# Side-chain changes in a minibinder against a DUF4166 domain-containing protein

The target, from an Alphaproteobacteria bacterium: MRLEPAIRERFEHDPQEGEVVAYRGTMHMVRRSKAGWLFAQLTRIIGNPLTPYAGTDVPMDVELTKRRGRSGVYWKRVYYYAGRRPFTVVSVKKESKSGEMLECVGGGFGMVLNVTEENAALHFRSRSFFWQLGRLRVRLPRWLAPGETHVVHEDIGEGNFLFRLSMVHDQLGETFFQEGVFRQVGTARPKDSAPA

The 92-residue starting binder: DDDDDIVVDVDDLSPAVKRRYRRAFLRVVRRFADDDDDDDDDDDDDDDDDDDVVLELVRIYMLGGAEAAANSGEISPSEYFRLMRRALRRAR

Predicted structure:
């Protein structure tokens, strides 16, 4: 499957060491079920991959970086909920030695993603879930994860793209849904990653 | 590296064990998710602590992983808990 040129250009612009690729946007919807809240709290204990909060028109900053001595691209997402301190989610998107696309969070949780292009959009769909503990990888059954995950990045013209995320659990239904519009606001000039 | 990873799978546990863990997990989550309307299964509502629910779920994850590790024969439960403790210390 070949990505459309506009999508390929945007998604092939990975940061170099010391470089920050920045996006800014507004999540017009951030929703989670009560079960989703529990999964978010569970992951806060072992990592911080999911926001436990909900809201409409939530401003969001996204920064992509590469860290020295670490594989993959770090995705820092900052949600600016009204009346709250900013909530930060960090994950790492990387390729395994066998060529699998992985999304990894703190505490060792992760998922294997299938990436496809459909109708001028890039789709990430979960294939499996795991908990990595050093050299031990524990594959998790579907019912132990927040839900089958589907992320869409769709080019909507004028330098903007739509982001959509859904997680749907076989037994618990939709646990998370988020949607917003973003644009790239720059590739920040190289600066050494701040010490500490 | 990938070659050195020990892979265990919770789905490789016996059907009875998997049903037990799944039932325990879903019972906890559904009770929490459903308590908006009807909370008449227990007269001690004051004991509904969201932190307690989260810790119970963490325990299910830990025990499910330890059981899978023991079932695989590749790693002992004590080694599993040591690796888990190290990973959680780093996660912050």
């Amino acid at each position: 499957m070949r990505l459309e040129p506009a999508i390929r250009e945007r998604f092939e612009h990975d940061p170099q060491e010391g470089e920050v690729v920045a996006y800014r946007g507004t999540m017009h919807m951030v929703r989670r079920s009560k079960a989703g809240w529990l999964f978010a709290q569970l992951t806060r204990i072992i990592g911080n991959p999911l926001t436990p909060y909900a809201g409409t028109d939530v401003p969001m900053d996204v920064e992509l970086t590469k860290r020295r001595g670490r594989s993959g691209v770090y995705w820092k997402r900052v949600y600016y909920y009204a009346g709250r301190r900013p909530f930060t989610v960090v994950s790492v998107k990387k390729e395994s030695k066998s060529g699998e696309m992985l999304e990894c969070v703190g505490g060792g949780f992760g998922m294997v993603l299938n990436v496809t292009e459909e109708n001028a959009a890039l789709h990430f769909r979960s294939r499996s879930f795991f908990w990595q503990l050093g050299r031990l990888r524990v594959r998790l059954p579907r019912w132990l994860a927040p839900g089958e995950t589907h992320v869409v990045h769709e080019d909507i013209g004028e330098g903007n793209f739509l982001f959509r995320l859904s997680m749907v659990h076989d037994q618990l239904g939709e646990t998370f849904f988020q949607e917003g519009v973003f644009r790239q606001v720059g590739t920040a000039r190289p600066k050494d990653s701040a010490p500490a | 590296d990938d070659d050195d990873d020990i892979v265990v799978d919770v789905d490789d546990l016996s059907p009875a064990v998997k049903r037990r863990y799944r039932r325990a997990f879903l019972r906890v989550v559904r009770r929490f998710a459903d308590d908006d309307d009807d909370d008449d299964d227990d007269d001690d509502d004051d004991d509904d602590d969201d932190d307690d629910v989260v810790l119970e779920l963490v325990r299910i994850y830990m025990l499910g992983g330890a059981e899978a590790a023991a079932n695989s024969g590749e790693i002992s439960p004590s080694e599993y808990f040591r690796l888990m403790r190290r990973a959680l210390r780093r996660a912050r």

The site included a largely hydrophobic target helix spanning K34 to I46, strands and loops from W131 to P141, and nearby W143, L144 and L172. The binder paired its strand with the target's backbone and set three helices against the surrounding side chains.

All structures and binding effects here were calculated, not observed experimentally. Each step changed the best binder so far, the incumbent, and was compared with it.

## Step 1: D2Y, D35E and V54H

D2Y, D35E and V54H gave a large predicted loss, with no reliable pose. Binder D2 and D35 had contributed little contact, whereas V54, in helix 2, had rested against target Q41 and I45. A polar histidine may have fitted poorly there, though its effect was not isolated.

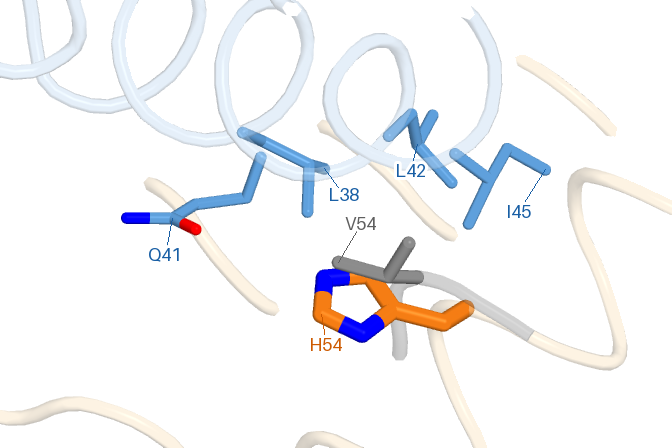
V54H near target L38, Q41, L42 and I45, with the old side chain gray, the new one orange and target residues blue. In every panel, a dashed line is a polar contact in that particular model; the discussion ignores those that don't recur across predictions.

## Step 2: V54I, A87Q and R92Q

Together, V54I, A87Q and R92Q were expected to enhance affinity, and all were kept. The longer I54 retained target Q41 and I45 and also reached L42. In helix 3, Q87 stayed against target L133 and hydrogen-bonded to the G107 backbone, which alanine's side chain cannot do. Position 92 remained uninvolved, and binder M84 lost L133. Either new interaction could have helped.

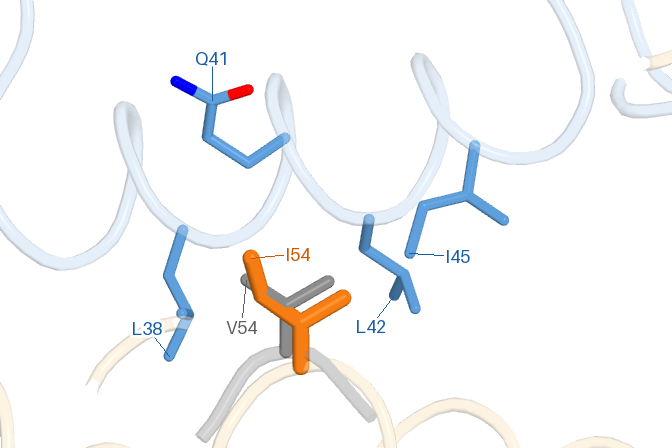
V54I beside target L38, Q41, L42 and I45.

## Step 3: V10I, A33I and M62E

With V10I, A33I and M62E, the design was expected to be a much weaker binder, and its placement became uncertain. Binder V10 had adjoined target R139 and P141, while A33 and M62 had only grazed K34 and W131, respectively. Glutamate may have brought an unwelcome charge near that tryptophan.

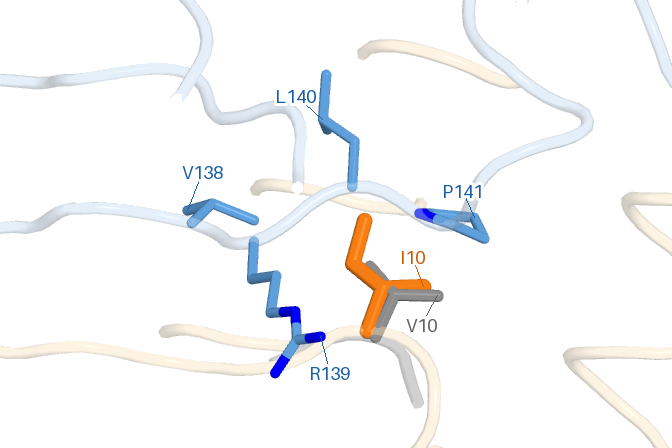
V10I with target V138, R139, L140 and P141.

## Step 4: V10I and L26M

V10I with L26M produced a predicted gain and became the incumbent. Just beyond the binder's strand, I10 kept its backbone hydrogen bonding to target R139 and its contact with P141, and added V138. M26, in helix 1, met target Q171 and L172 as leucine had. Fuller hydrophobic packing at position 10 was a plausible cause, and V10I alone was unlikely to explain step 3.

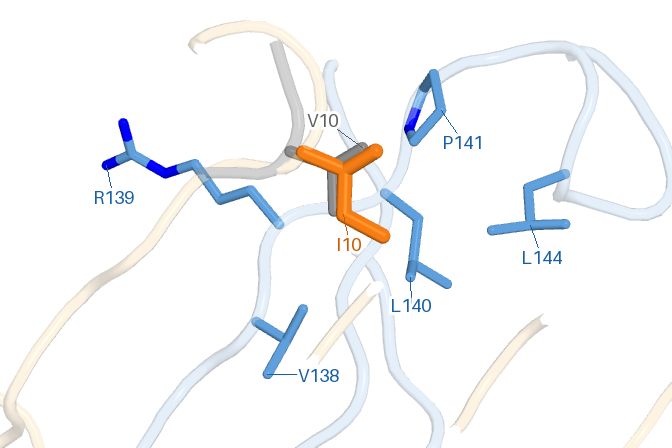
V10I among target V138, R139, P141 and L144.

## Step 5: D43V and G65T

D43V and G65T left predicted affinity about level and were not kept. The binder's previously uninvolved loop position 43 now met target W37. In helix 2, T65 lay against target W131 and V138, where glycine had only brushed V138. Other contacts formed too, including a salt bridge from binder D44 to target R84, while binder D11 lost P141. The added contacts brought no evident benefit.

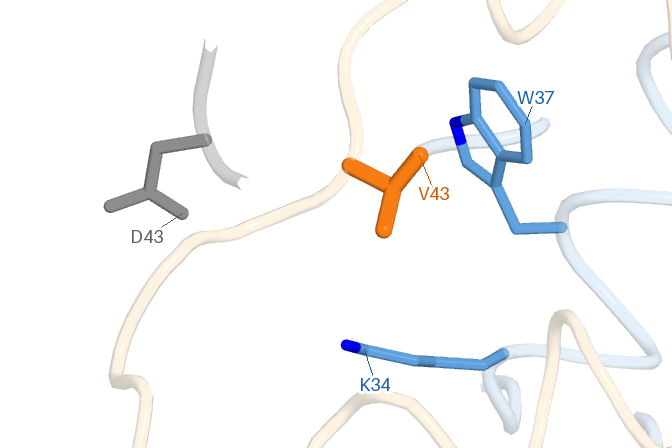
D43V near target K34 and W37, with the old binder laid onto the new pose.

## Step 6: I54K and Y61S

I54K plus Y61S was expected to reduce affinity sharply. In helix 2, Y61 had nestled among target L42, F109, W131, L140 and L144, hydrogen-bonding to the L144 backbone; serine merely skimmed L144. K54 touched L42 but gave up Q41 and I45, and binder V58 lost L42. Both an emptied pocket and a charge on a hydrophobic face probably hurt.

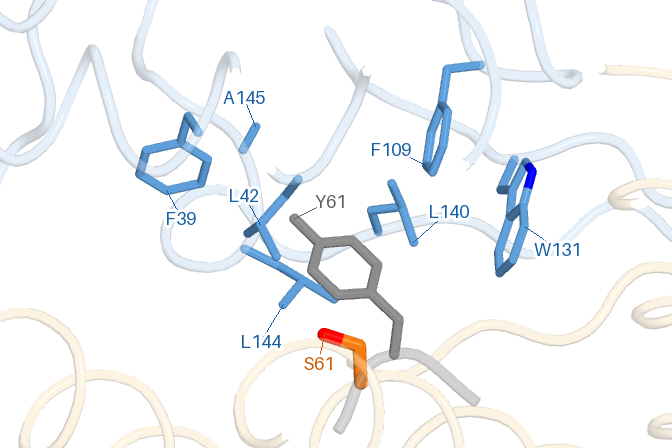
Y61S amid target L42, F109, W131, L140 and L144.

## Step 7: F25I and F32R

A large predicted loss followed F25I and F32R, and no dependable complex emerged. Both rings projected from helix 1, F25 toward target F39, W143 and L144, and F32 toward K34, W37 and L38. Isoleucine may have underfilled the aromatic cluster, while arginine may have been repelled by K34.

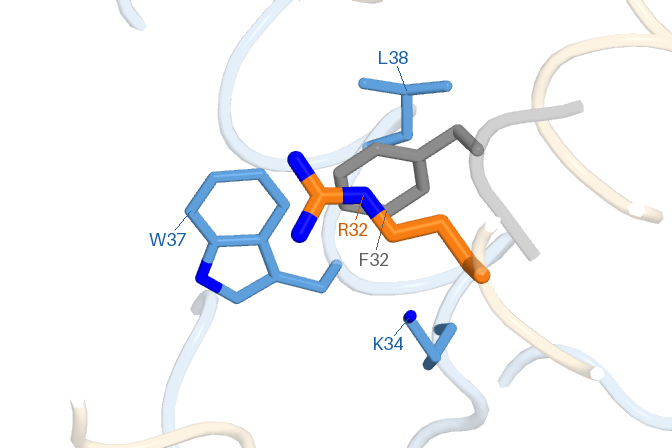
F32R near target K34, W37 and L38, with the variant laid onto the incumbent's pose.

## Step 8: D3V, F25L and Y80W

D3V, F25L and Y80W were expected to weaken binding greatly, leaving the pose unresolved. Binder D3 had touched target K97, and Y80, in helix 3, had covered L133 and L136. Tryptophan might have crowded those leucines, but position 25 had also lost its ring again.

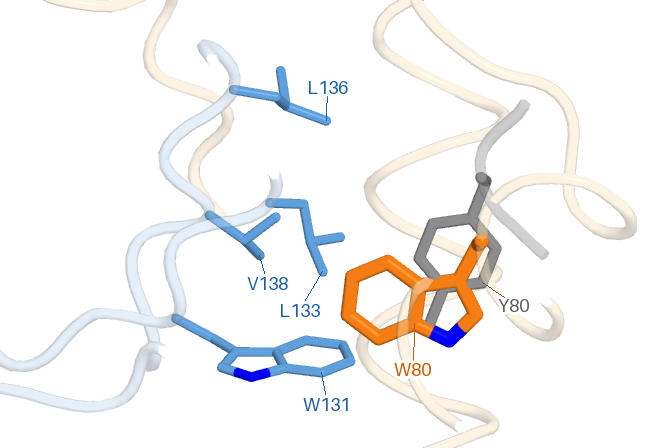
Y80W with target W131, L133, L136 and V138.

## Step 9: I10K, V53R and L83H

Predicted affinity fell steeply with I10K, V53R and L83H, and the binder found no convincing position. Each change put a charged or polar group against a hydrophobic partner: position 10 had faced target V138 and P141, position 53 L38, and position 83 L133. The cost of stripping water from those groups was a likely cause.

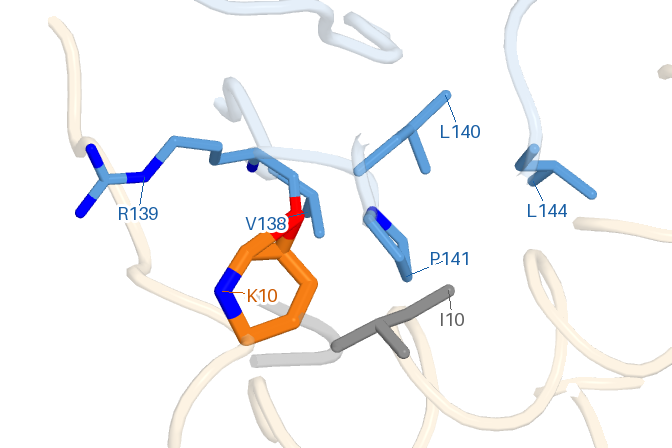
I10K near target V138, R139 and P141.

## Step 10: R30F and I54T

The R30F and I54T variant was expected to be a weaker binder. In helix 1, R30 had been marginally in touch with target Q171, and phenylalanine found no lasting partner. T54 still reached target Q41, L42 and I45, so contacts alone explained little. Its hydroxyl may have suited this surface less than isoleucine's hydrocarbon.

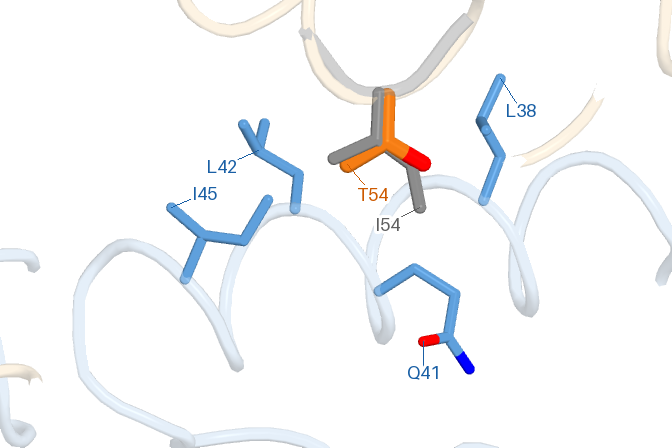
I54T against target L38, Q41, L42 and I45.

## Step 11: I10D and F25I

Combining I10D with F25I led to a large predicted loss and no trustworthy pose. Aspartate replaced the binder's hydrophobic contact with target V138 and P141, and isoleucine replaced the ring beside F39 and W143. Every design lacking F25 had fared badly, though always with other changes present.

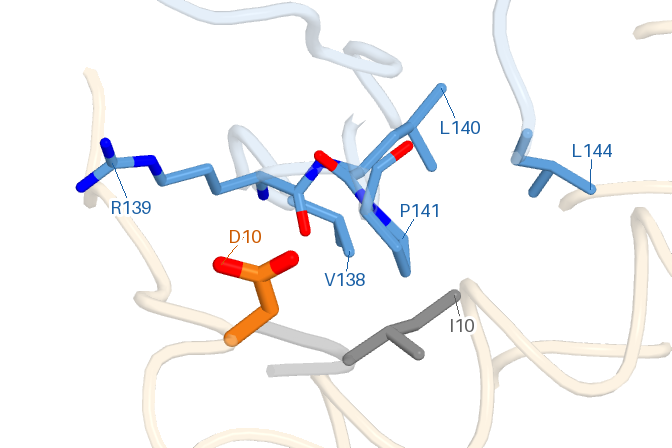
I10D beside target V138, R139 and P141.

## Step 12: D11M and Y21V

D11M and Y21V were expected to reduce affinity severely, and the binding mode became unclear. The binder's loop residue D11 had leaned on target P141, while Y21, in helix 1, had only glanced off W143. Such modest contacts did not explain the result; the binder's own fold may have suffered.

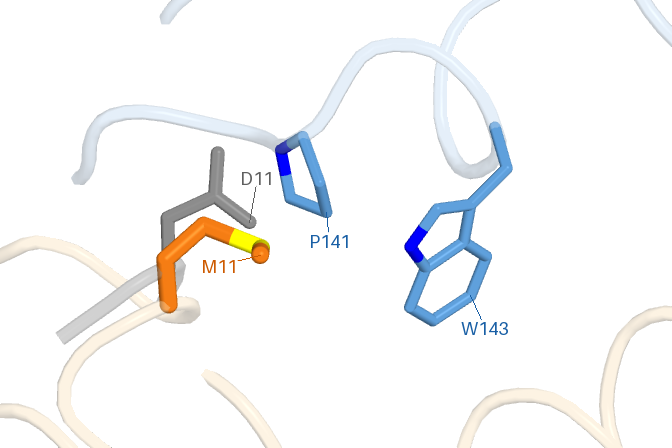
D11M near target P141 and W143.

## Step 13: A33I and D50S

A33I and D50S made little predicted difference, so the incumbent stayed. Binder I33 met target A35, whereas alanine had grazed K34. S50, in helix 2, preserved the W37 contact, and binder Q87 gained a hydrogen bond to the target's Q132 backbone. With V10I and A33I both tolerated here, M62E became the main suspect for step 3.

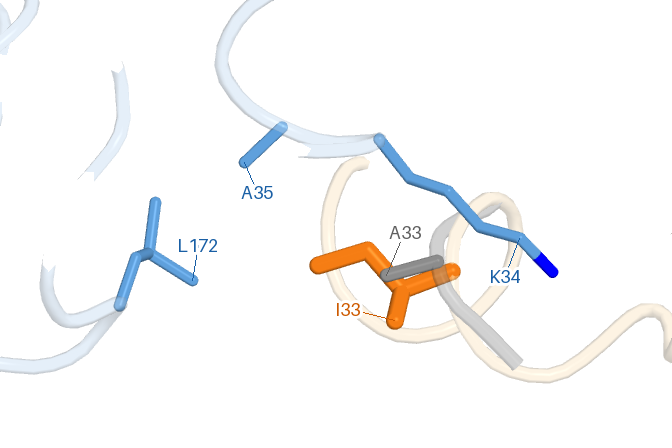
A33I with target K34, A35 and L172.

## Step 14: V29R and Y61N

V29R with Y61N was expected to make a far weaker binder, and could not be placed reliably. V29, in helix 1, had sat against target L38 and L172, an unpromising setting for a long, charged arginine. Asparagine, like serine before it, was probably too small and polar to replace Y61 in the target's pocket.

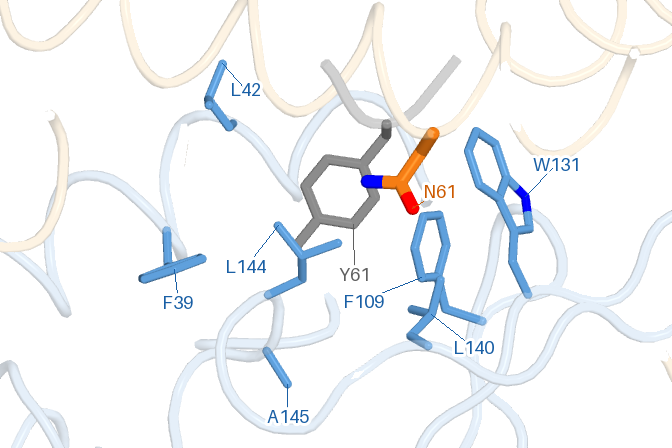
Y61N among target L42, F109, W131, L140 and L144.

## Step 15: D50S and A91G

Predicted affinity was essentially unchanged by D50S and A91G, and neither was retained. Binder S50 again held target W37, suggesting that this contact needed no negative charge. Near the end of helix 3, A91 had rested on target I46, while glycine only brushed I46 and G47. That methyl group apparently mattered little.

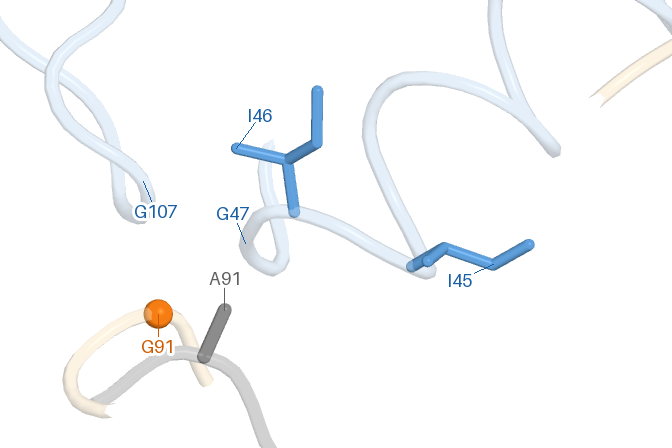
A91G near target I45, I46, G47 and G107.

## Step 16: D3E, D9T and D11L

For D3E, D9T and D11L, the predicted loss was large, with no credible pose. The binder's aspartates had touched target K97, R139 and P141, respectively. D3E preserved the charge, but the other changes removed negative charges near R139, possibly weakening attraction to the target's arginine-bearing strand. As in step 12, a hydrophobic residue at position 11 accompanied a poor result.

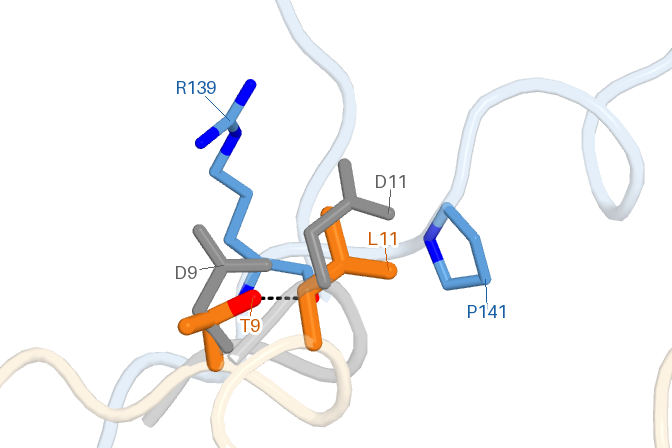
D9T and D11L beside target R139 and P141.

## Step 17: F32V and V58L

F32V and V58L were expected to enhance affinity, and both entered the incumbent. Binder V32 kept target K34 and L38 but released W37, so the ring was apparently dispensable. In helix 2, L58 extended beyond target L42 to I46. Binder F25 gained L172 and I54 gained L38, while V29 lost L38 and D5 lost a salt bridge to R137. The pair may have seated the helices more snugly.

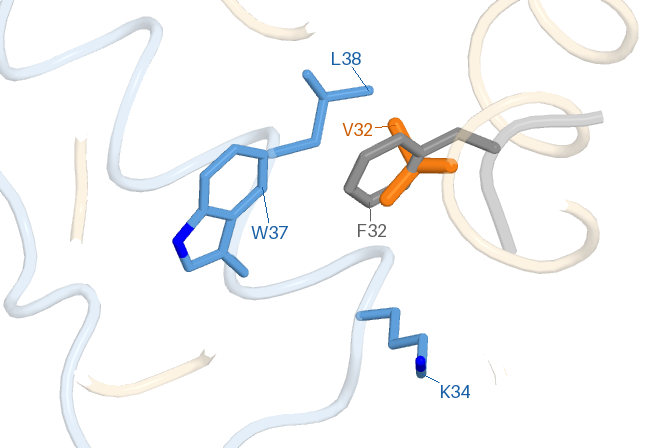
F32V with target K34, W37 and L38.

## Step 18: V53A and L57A

V53A and L57A brought a large predicted loss. Both shortened helix 2 side chains let go of target L38, although A57 still touched L42. Binder F25 also lost L172, and D5 regained its salt bridge to R137. Uncovering L38 probably cost more than that bridge returned.

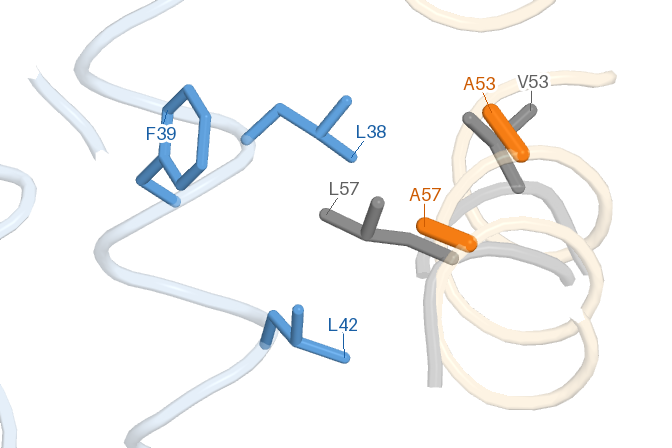
L57A and V53A opposite target L38, F39 and L42.

## The resulting binder

The best design came from step 17: DDDDDIVVDIDDLSPAVKRRYRRAFMRVVRRVADDDDDDDDDDDDDDDDDDDVILELLRIYMLGGAEAAANSGEISPSEYFRLMRRQLRRAQ

It carried V10I, L26M, F32V, V54I, V58L, A87Q and R92Q. It was expected to be a much stronger binder than the starting design, and its modelled interface was well defined.

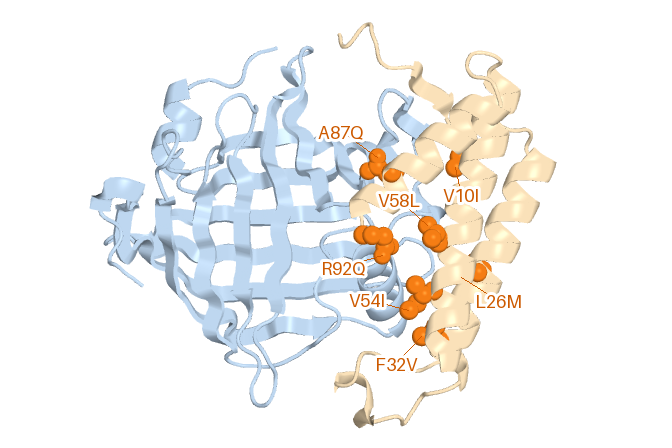
The final complex, with the target pale blue, the binder pale orange and side chains differing from the start as orange spheres.

## What this target wants

The predictions favored a binder that covered the target's hydrophobic helix with substantial aliphatic side chains. Binder V53, I54, L57 and L58 collectively covered target L38, L42, I45 and I46, with V29 and V32 alongside. Aromatic residues appeared to anchor the interface: binder F25 against target F39 and W143, and Y61 between L42, F109, W131 and L144.

The favored designs also paired binder I6, V8 and I10 with the target backbone from R135 to R139, keeping position 10 hydrophobic and aspartates at 9 and 11. In helix 3, Y80, L83 and M84 covered target L133, and Q87 hydrogen-bonded to G107. Binder positions 33, 43, 50, 65 and 91 tolerated the substitutions tried.

The predictions disfavored charged or polar replacements at binder positions 10, 29, 53, 54 and 83, arginine at 32, glutamate at 62, and smaller side chains at 25, 53, 57 and 61. Because changes always came in groups, these preferences for individual positions remained inferences.